# Exploring an antibody interface with a bacterial DUF4188 protein

The starting design is an antibody Fv, a pair of heavy-chain and light-chain variable domains, set against a bacterial DUF4188 domain-containing protein. All structures and binding effects here come from computation, not experiment.

Target sequence: MVVTQARMSAEIDGDFVVFLIGVQVNRLWKIWKWAPVFAAMPRMLDELGKHPELGLLHARGHFGLNSALMVQYWRSFEQLQAYATSQSQAHLPAWKNFNKAIGSNGDVGIWHETYLVRAGEYETVYNNMPAYGLGIAGRLRPASGRRRTAKGRLNRGDGGDQPDL

Starting design: VH: DVKLVESGGGLVKLGGSLKLSCAASGFTFSIYFMSWVRQTPEKRLELVATIGGSGGSTYHPDTMKGRFTISRDNAKNTLYLQMSSLKSEDTALYYCARLSTGKYLYIDYWGQGTTLTVSS VL: DVVMTQTPLSLPVSLGDPASISCRSSQSLREYNGENLLHWYLQKPGQSPKLLIYKASNRASGVPDKFSGSGSGTDFTLKISRVEAEDQGVYFCSQTYEQPYTFGGGTKLEIK

Predicted starting complex, target first:
């Protein structure tokens, strides 16, 4: 990982989607029931990486002692929804086992959050970081000029031709 | 096959208005960014406007801002350009253009173009 | 705005000879991952532009391998190894590094 010894900001053209999906193991001794579901994620991400037209811009996994979180950046909600629909129909064995583990006793929790982000309605800063998060999903620029402040970064893009704010 | 067909061009007086259309087929219209690009009589290419797949996100260069509005109707697979307050320098061949998918955009298909002529 | 400067403006070439077209940008077009957001288009006589090369060096689908792109940062080159009659037209470079996306002035390639 090449660290950029500077303050950087990430930008992406147009709208995008942030999708957070996570699991929490409420009873740790049952990790064998949900671990095979985690093994399926690398295959799905590899397939999405080979087919950029499907809309995934970047994904990153984070793991705790009893939890996991995947942060995903998508080009559009329509592409995210289409992929999720196709996967739920096509990959029954892993989902069948996982649904059994979730559905009966609260041993495993699952959650997701979906954020539709309009152009210009976000800001990012990376200080002494390698390319990270939106900086991988989009592109990095120095945090200078209008990008020096959070307000300037929020008002940078063409989310529509807006008057001066 | 990807197909982009522009229409609505013609002769318009200074200060007039005109709306261009672009009919799209052969791909899932709603997931692609689209642009209008014009080619002047001197053969220079200029971006006119860009719109995201959902239609909620648009970009207009400063020289077009306030006079030109890009829009789309995803149910009809149609891209639009509403032009007003037309000037002589707006005389050009206007192309409908599809942008690539992924994190880096570039034009991957162009239509045939429709001509706008602005006369005094 | 990013200014794109192409040279030469006119390029007469004998049939079968190589050709080389230069495109220079007023700022770097290189991303953190080393990719360059510079693209090449060919507009044949009477036709609309068509994509030849995207991201400096990647040939678009259906483009023969006689076309190659190279360069990085601010200086880019399109090479045609053996020019044929169907290669005539105006070649444009374009950047999508920063809005507004801009185009070079074009290079007209003609068979002598």
């Amino acid at each position: 990982m090449v660290v950029t010894q500077a303050r950087m900001s990430a930008e992406i053209d147009g709208d995008f989607v942030v999708f957070l999906i996570g699991v929490q193991v409420n009873r740790l001794w049952k990790i064998w029931k949900w671990a095979p579901v985690f093994a399926a994620m690398p295959r799905m991400l590899d397939e999405l990486g080979k087919h950029p037209e499907l809309g995934l811009l970047h994904a990153r996994g984070h793991f705790g002692l009893n939890s996991a979180l995947m942060v995903q950046y998508w080009r559009s909600f329509e592409q995210l929804q289409a992929y999720a629909t196709s996967q739920s129909q096509a990959h029954l064995p892993a989902w069948k086992n996982f649904n059994k583990a979730i559905g009966s006793n609260g041993d495993v929790g699952i959650w997701h959050e979906t954020y539709l982000v309009r152009a210009g309605e976000y800001e990012t800063v990376y200080n002494n970081m390698p390319a990270y998060g939106l900086g991988i999903a989009g592109r990095l620029r120095p945090a200078s000029g209008r990008r020096r402040t959070a307000k300037g970064r929020l008002n940078r893009g063409d989310g529509g031709d807006q008057p001066d704010l | 096959d990807v197909k982009l067909v522009e229409s609505g061009g013609g002769l318009v007086k200074l200060g007039g208005s005109l709306k261009l259309s672009c009919a799209a087929s052969g791909f899932t219209f709603s997931i692609y960014f689209m642009s209008w690009v014009r080619q002047t009589p001197e053969k220079r290419l200029e971006l006119v406007a860009t719109i995201g797949g959902s239609g909620g996100s648009t970009y207009h260069p400063d020289t077009m801002k306030g006079r030109f509005t890009i829009s789309r109707d995803n149910a009809k697979n149609t891209l639009y350009l509403q032009m007003s307050s037309l000037k002589s320098e707006d005389t050009a061949l206007y192309y409908c253009a599809r942008l690539s998918t992924g994190k880096y955009l570039y034009i991957d298909y162009w239509g045939q173009g429709t001509t706008l002529t602005v006369s005094s | 705005d990013v200014v794109m400067t192409q040279t030469p403006l006119s390029l007469p070439v004998s049939l079968g000879d190589p050709a080389s077209i230069s495109c220079r940008s007023s700022q770097s077009l290189r991303e953190y991952n080393g990719e360059n957001l510079l693209h090449w288009y060919l507009q044949k006589p009477g036709q609309s532009p068509k994509l030849l090369i995207y991201k400096a060096s990647n040939r678009a689908s259906g483009v023969p391998d006689k076309f190659s792109g190279s360069g990085s940062g601010t200086d880019f080159t399109l090479k045609i190894s053996r020019v044929e009659a169907e290669d005539q037209g105006v070649y444009f470079c374009s950047q999508t590094y920063e809005q507004p996306y801009t185009f070079g002035g074009g290079t007209k390639l003609e068979i002598k």

Residues are numbered sequentially along each chain, not by an antibody scheme. Heavy-chain S30 and I31 meet the target helix carrying E78, while heavy-chain F33 lies against target D13, G14 and R75. Heavy-chain K103 reaches target I136 and A137, and light-chain E31 and Y97 engage the target strand carrying R139 and R141.

## Heavy-chain G56->Q

Heavy-chain G56, in CDR-H2, hydrogen-bonds to target R118 through its backbone. Would glutamine make a stronger or weaker candidate?

Neither; predicted binding is about the same. Q56 rests against R118 instead, and hydrogen bonds appear from heavy-chain S57 to target D15 and from the heavy-chain H60 backbone to target D161. The exchange seems to even out, and glycine stays.

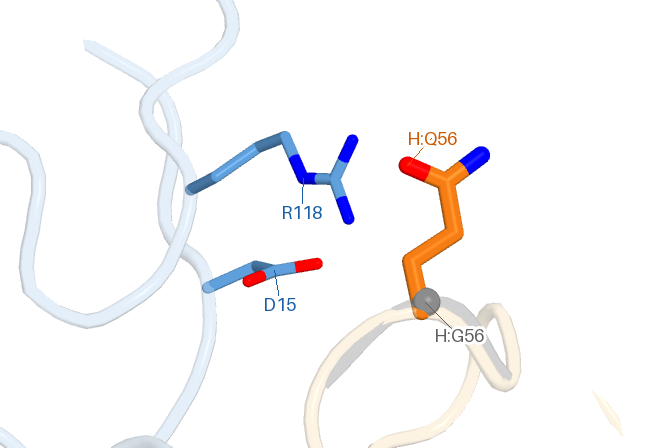
Heavy-chain G56->Q with target D15 and R118, showing the old side chain in gray, the new one in orange and target residues in blue. Dashes in these pictures mark polar contacts in a single prediction; the text follows the consensus of the predictions, so the two can differ.

## Heavy-chain Y59->W

Heavy-chain Y59, also in CDR-H2, only grazes target D158. Is it true that tryptophan would impair recognition?

No, modelled recognition holds steady. W59 finds no lasting target contact, so the larger ring probably has little to offer here. The starting design remains the best so far.

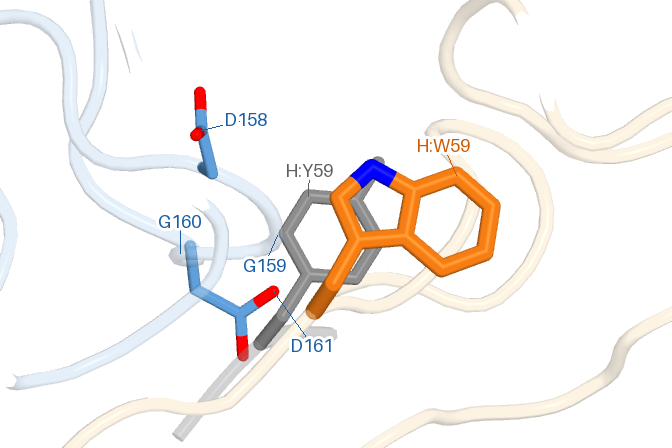
Heavy-chain Y59->W with target D158, G159, G160 and D161.

## Heavy-chain S57->T

In CDR-H2, heavy-chain S57 brushes target G14, D15 and A119. Would threonine cost some binding?

No, binding is predicted to be retained. T57 settles against G14 and A119 and hydrogen-bonds to D15. Both residues offer a hydroxyl, which may explain the tie, and serine stays.

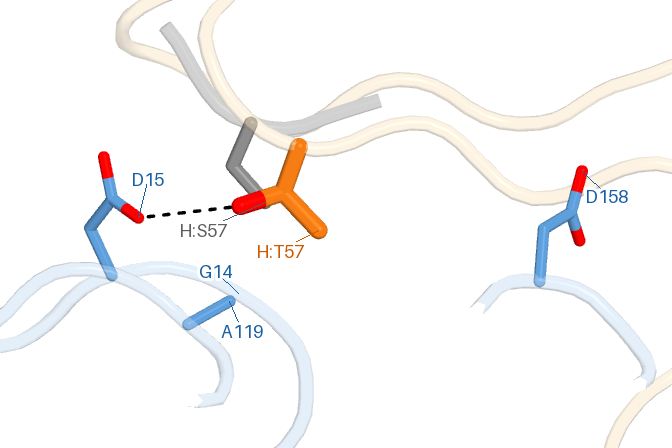
Heavy-chain S57->T with target G14, D15, A119 and D158.

## Heavy-chain I31->S

Heavy-chain I31, in CDR-H1, leans on target E78 and Q79. Where does a serine design stand against the best design so far?

Behind it in predicted binding. The antibody cannot be placed reliably on the target, so its new contacts are unknown. Serine is plausibly too small and polar to cover the helix as isoleucine does, and the substitution is dropped.

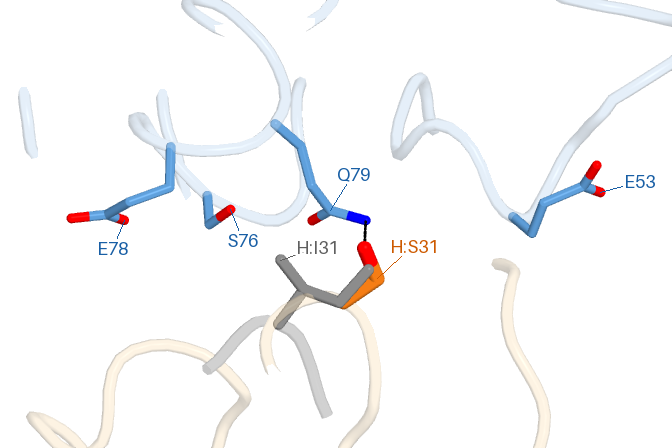
Heavy-chain I31->S with target E53, S76, E78 and Q79.

## Heavy-chain G53->S

Heavy-chain G53, in CDR-H2, has no consistent contact with the target. Would serine make binding stronger or weaker?

Stronger, the prediction suggests, and this becomes the best design so far. S53 lightly touches target S76, and heavy-chain S57 gains a hydrogen bond to target D15. That bond also appears with G56->Q without benefit, so it is unlikely to be the whole explanation. Serine, being less flexible than glycine, may steady the loop.

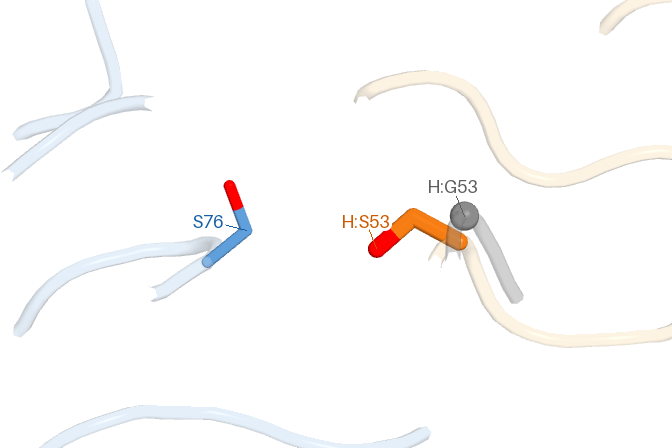
Heavy-chain G53->S with target S76.

## Heavy-chain D108->E

Heavy-chain D108, in CDR-H3, makes no sustained target contact. Glutamate keeps its charge and adds a methylene group. Would that impair recognition?

On the contrary, predicted recognition improves, and E108 is carried forward with S53. It has no stable target contact either, so the contacts do not explain the gain.

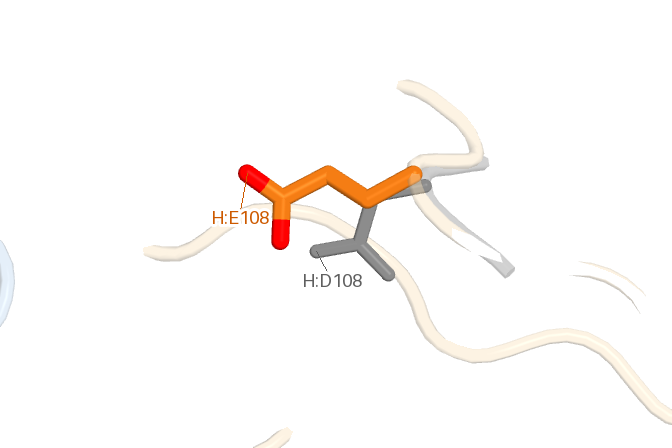
Heavy-chain D108->E, with no target residue near enough to be drawn.

## Light-chain Y101->P

Light-chain Y101, in CDR-L3, hydrogen-bonds to target D13. Proline here would cost some binding: true or false?

False; computed binding is about unchanged. P101 makes no persistent target contact, and heavy-chain S57 loses a hydrogen bond to the backbone of target A119. Both bonds appear dispensable in this setting, but with nothing gained, tyrosine stays.

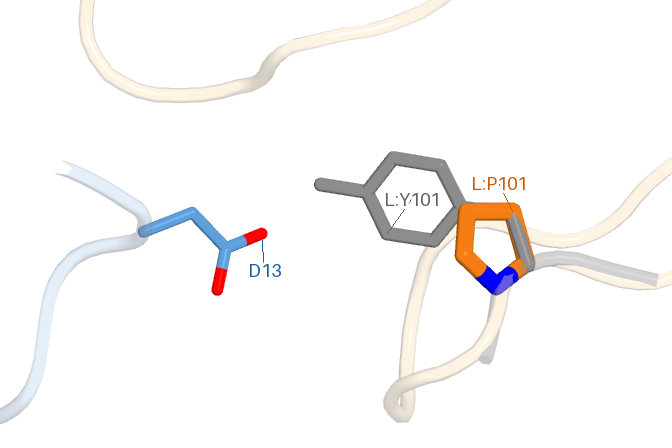
Light-chain Y101->P with target D13.

## Light-chain T96->Q

The backbone of light-chain T96, in CDR-L3, hydrogen-bonds to target R139. Where does glutamine leave the antibody relative to the best design so far?

Ahead in predicted binding, so Q96 joins the retained substitutions. The backbone bond to R139 persists. Heavy-chain K103 gains a hydrogen bond to the target G138 backbone, while heavy-chain S57 loses its bond to the target A119 backbone. The benefit may be indirect, through better seating of CDR-H3.

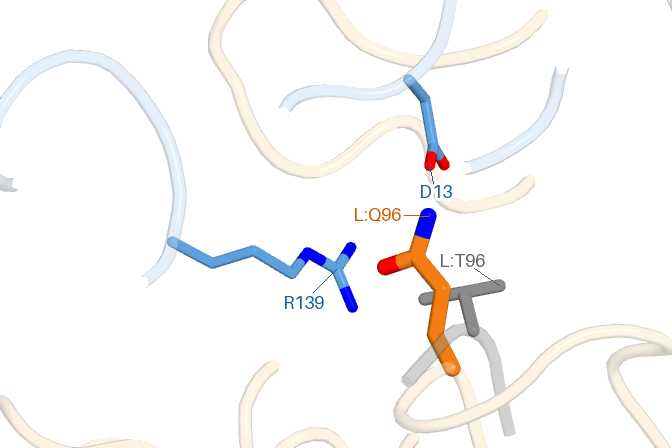
Light-chain T96->Q with target D13 and R139.

## Heavy-chain T58->S

Heavy-chain T58, in CDR-H2, has no regular partner on the target. Is the serine design a stronger or weaker candidate?

Neither; the two are predicted to be roughly equivalent. S58 forms a backbone-to-backbone hydrogen bond with target D161. That residue lies near the end of the target chain, where mobility might limit a bond's value. Threonine stays.

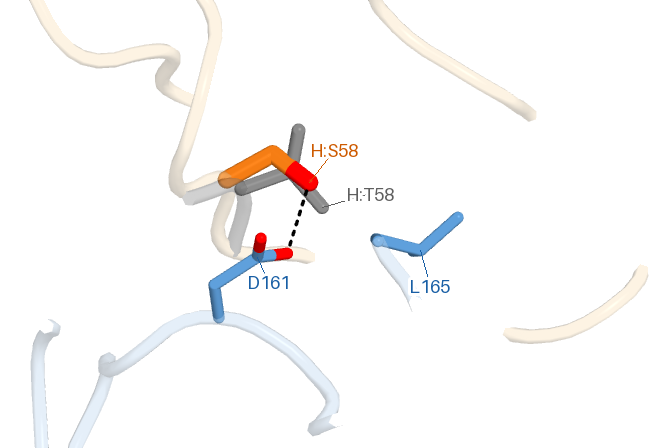
Heavy-chain T58->S with target D161 and L165.

## Heavy-chain T101->I

In the best design so far, heavy-chain T101 of CDR-H3 skims target P52 and E53. Is it true that isoleucine would harm recognition?

No, expected recognition stays level. I101 sits more fully against E53, but a hydrophobic group probably gains little beside a charged glutamate. The substitution is not kept.

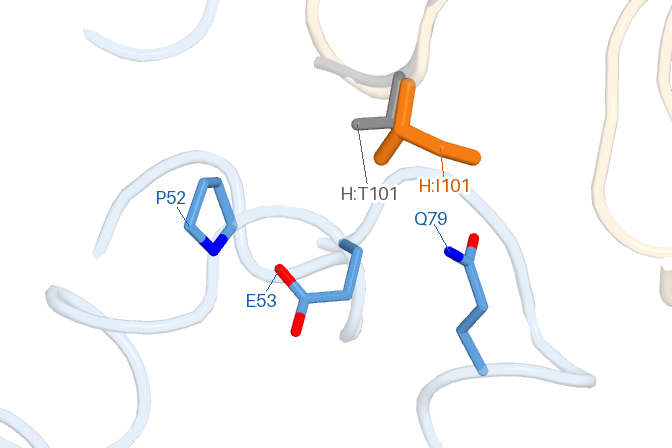
Heavy-chain T101->I with target P52, E53 and Q79.

## Heavy-chain Y104->R

Heavy-chain Y104, in CDR-H3, lies against target R139. Arginine here would cost some binding: true or false?

True, and the predicted loss is large, so tyrosine stays. R104 still contacts R139 and hydrogen-bonds to the target G138 backbone. Heavy-chain F33 and S54 gain contacts with target D13 and D15, but heavy-chain I31, S57 and K103 lose theirs with target E78, D15 and I12, respectively. The likely problem is trading an aromatic ring for a positive charge beside the positive R139.

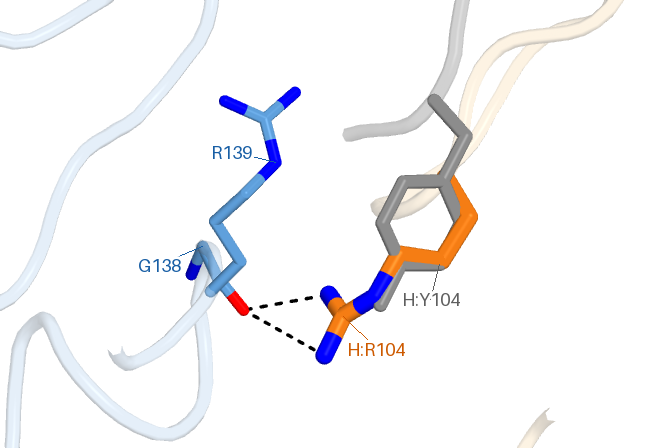
Heavy-chain Y104->R with target G138 and R139.

## Heavy-chain Y104->K

Lysine now replaces the same heavy-chain tyrosine that rests on target R139. How does this compare with the best design so far?

It falls far behind in predicted binding and is set aside. K104 still meets R139, and heavy-chain F33 picks up target D13. However, heavy-chain I31 loses target E78, and heavy-chain K103 loses its packing with target I12 and its bond to target G138. Lysine and arginine faring alike suggests that this spot prefers a neutral ring to a flexible cation.

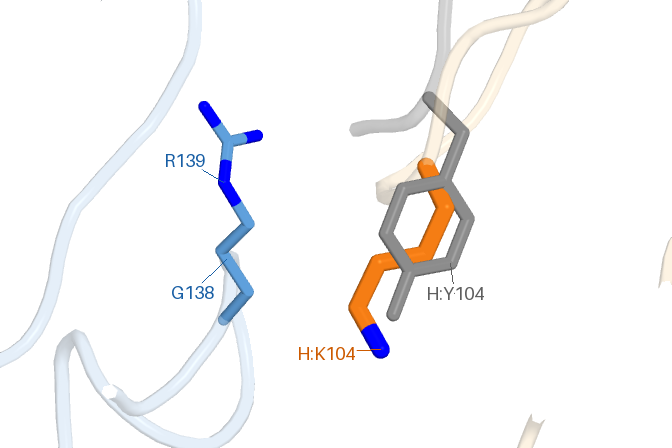
Heavy-chain Y104->K with target G138 and R139.

## Heavy-chain F33->M

In the best design so far, heavy-chain F33 of CDR-H1 presses against target G14 and R75. Would methionine make a stronger or weaker candidate?

Much weaker, by prediction, so phenylalanine stays. M33 contacts target D13 and G14 but no longer R75. Heavy-chain K103 loses its packing with target I12 and its bond to target G138, and light-chain E31 loses its salt bridge to target R139.

New hydrogen bonds from heavy-chain S54 and S57, and a salt bridge between light-chain E98 and target R147, do not compensate. A flat ring probably suits R75 in a way that flexible methionine cannot, perhaps through cation–π attraction.

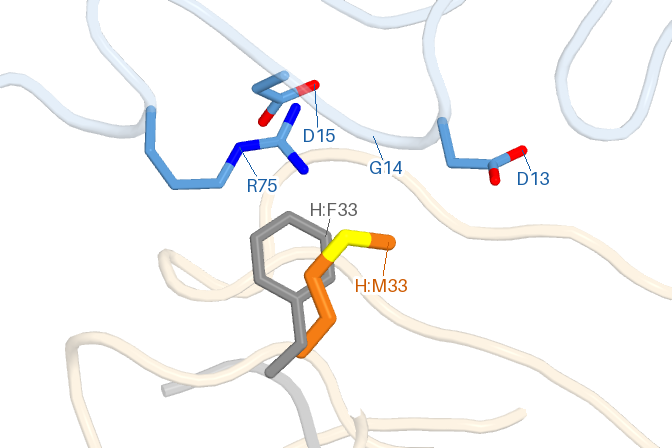
Heavy-chain F33->M with target D13, G14, D15 and R75.

## Heavy-chain G56->S

Heavy-chain G56 still makes its backbone hydrogen bond to target R118. Would serine impair recognition?

No, modelled recognition is about the same. S56 hydrogen-bonds to target D15 instead, apparently an even trade, and glycine is kept.

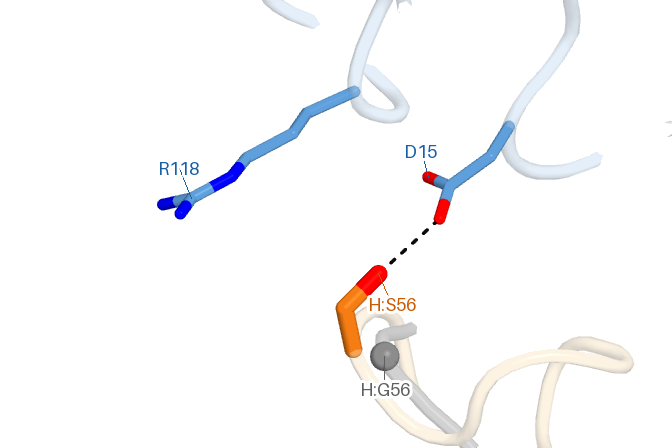
Heavy-chain G56->S with target D15 and R118.

## Heavy-chain G53->S and D108->E with light-chain T96->Q

The best design overall carries these three substitutions. It is predicted to bind far better than the start, although confidence in its modelled interface is only moderate.

Final design: VH: DVKLVESGGGLVKLGGSLKLSCAASGFTFSIYFMSWVRQTPEKRLELVATIGSSGGSTYHPDTMKGRFTISRDNAKNTLYLQMSSLKSEDTALYYCARLSTGKYLYIEYWGQGTTLTVSS VL: DVVMTQTPLSLPVSLGDPASISCRSSQSLREYNGENLLHWYLQKPGQSPKLLIYKASNRASGVPDKFSGSGSGTDFTLKISRVEAEDQGVYFCSQQYEQPYTFGGGTKLEIK

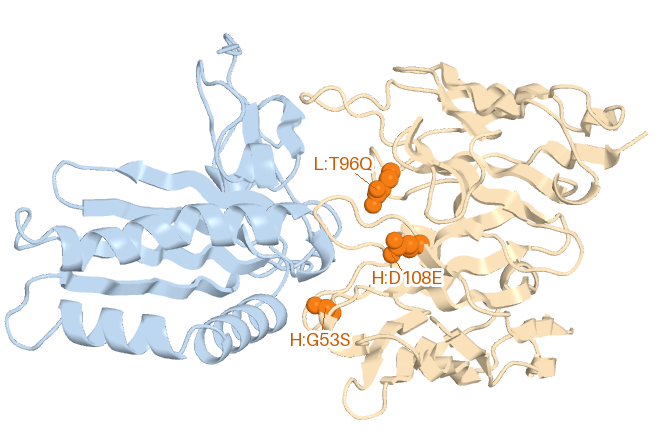
The whole final complex, with the target in pale blue, the antibody in pale orange and the side chains that differ from the start as orange spheres.

## What this target wants from a binder

The predictions favor aromatic rings against the target's arginines, with heavy-chain F33 at R75 and heavy-chain Y104 at R139. They also favor a hydrophobic side chain like heavy-chain I31 against target E78 and Q79.

In the final model, heavy-chain K103 reaches along target I136 to G138. Target R139 and R141 are met by acidic light-chain E31 and by backbone hydrogen bonds from CDR-L3. Neither K103 nor E31 is varied, so their importance is inferred from contacts alone.

Around these contacts, the predictions prefer heavy-chain S53 and E108 and light-chain Q96, possibly for indirect reasons. Heavy-chain positions 56 to 59 and 101, and light-chain position 101, tolerate the substitutions tried without benefiting, even where a new hydrogen bond appears. The predictions argue against shrinking heavy-chain I31 to serine, swapping the ring of heavy-chain F33 for methionine, or putting a positive charge at heavy-chain position 104.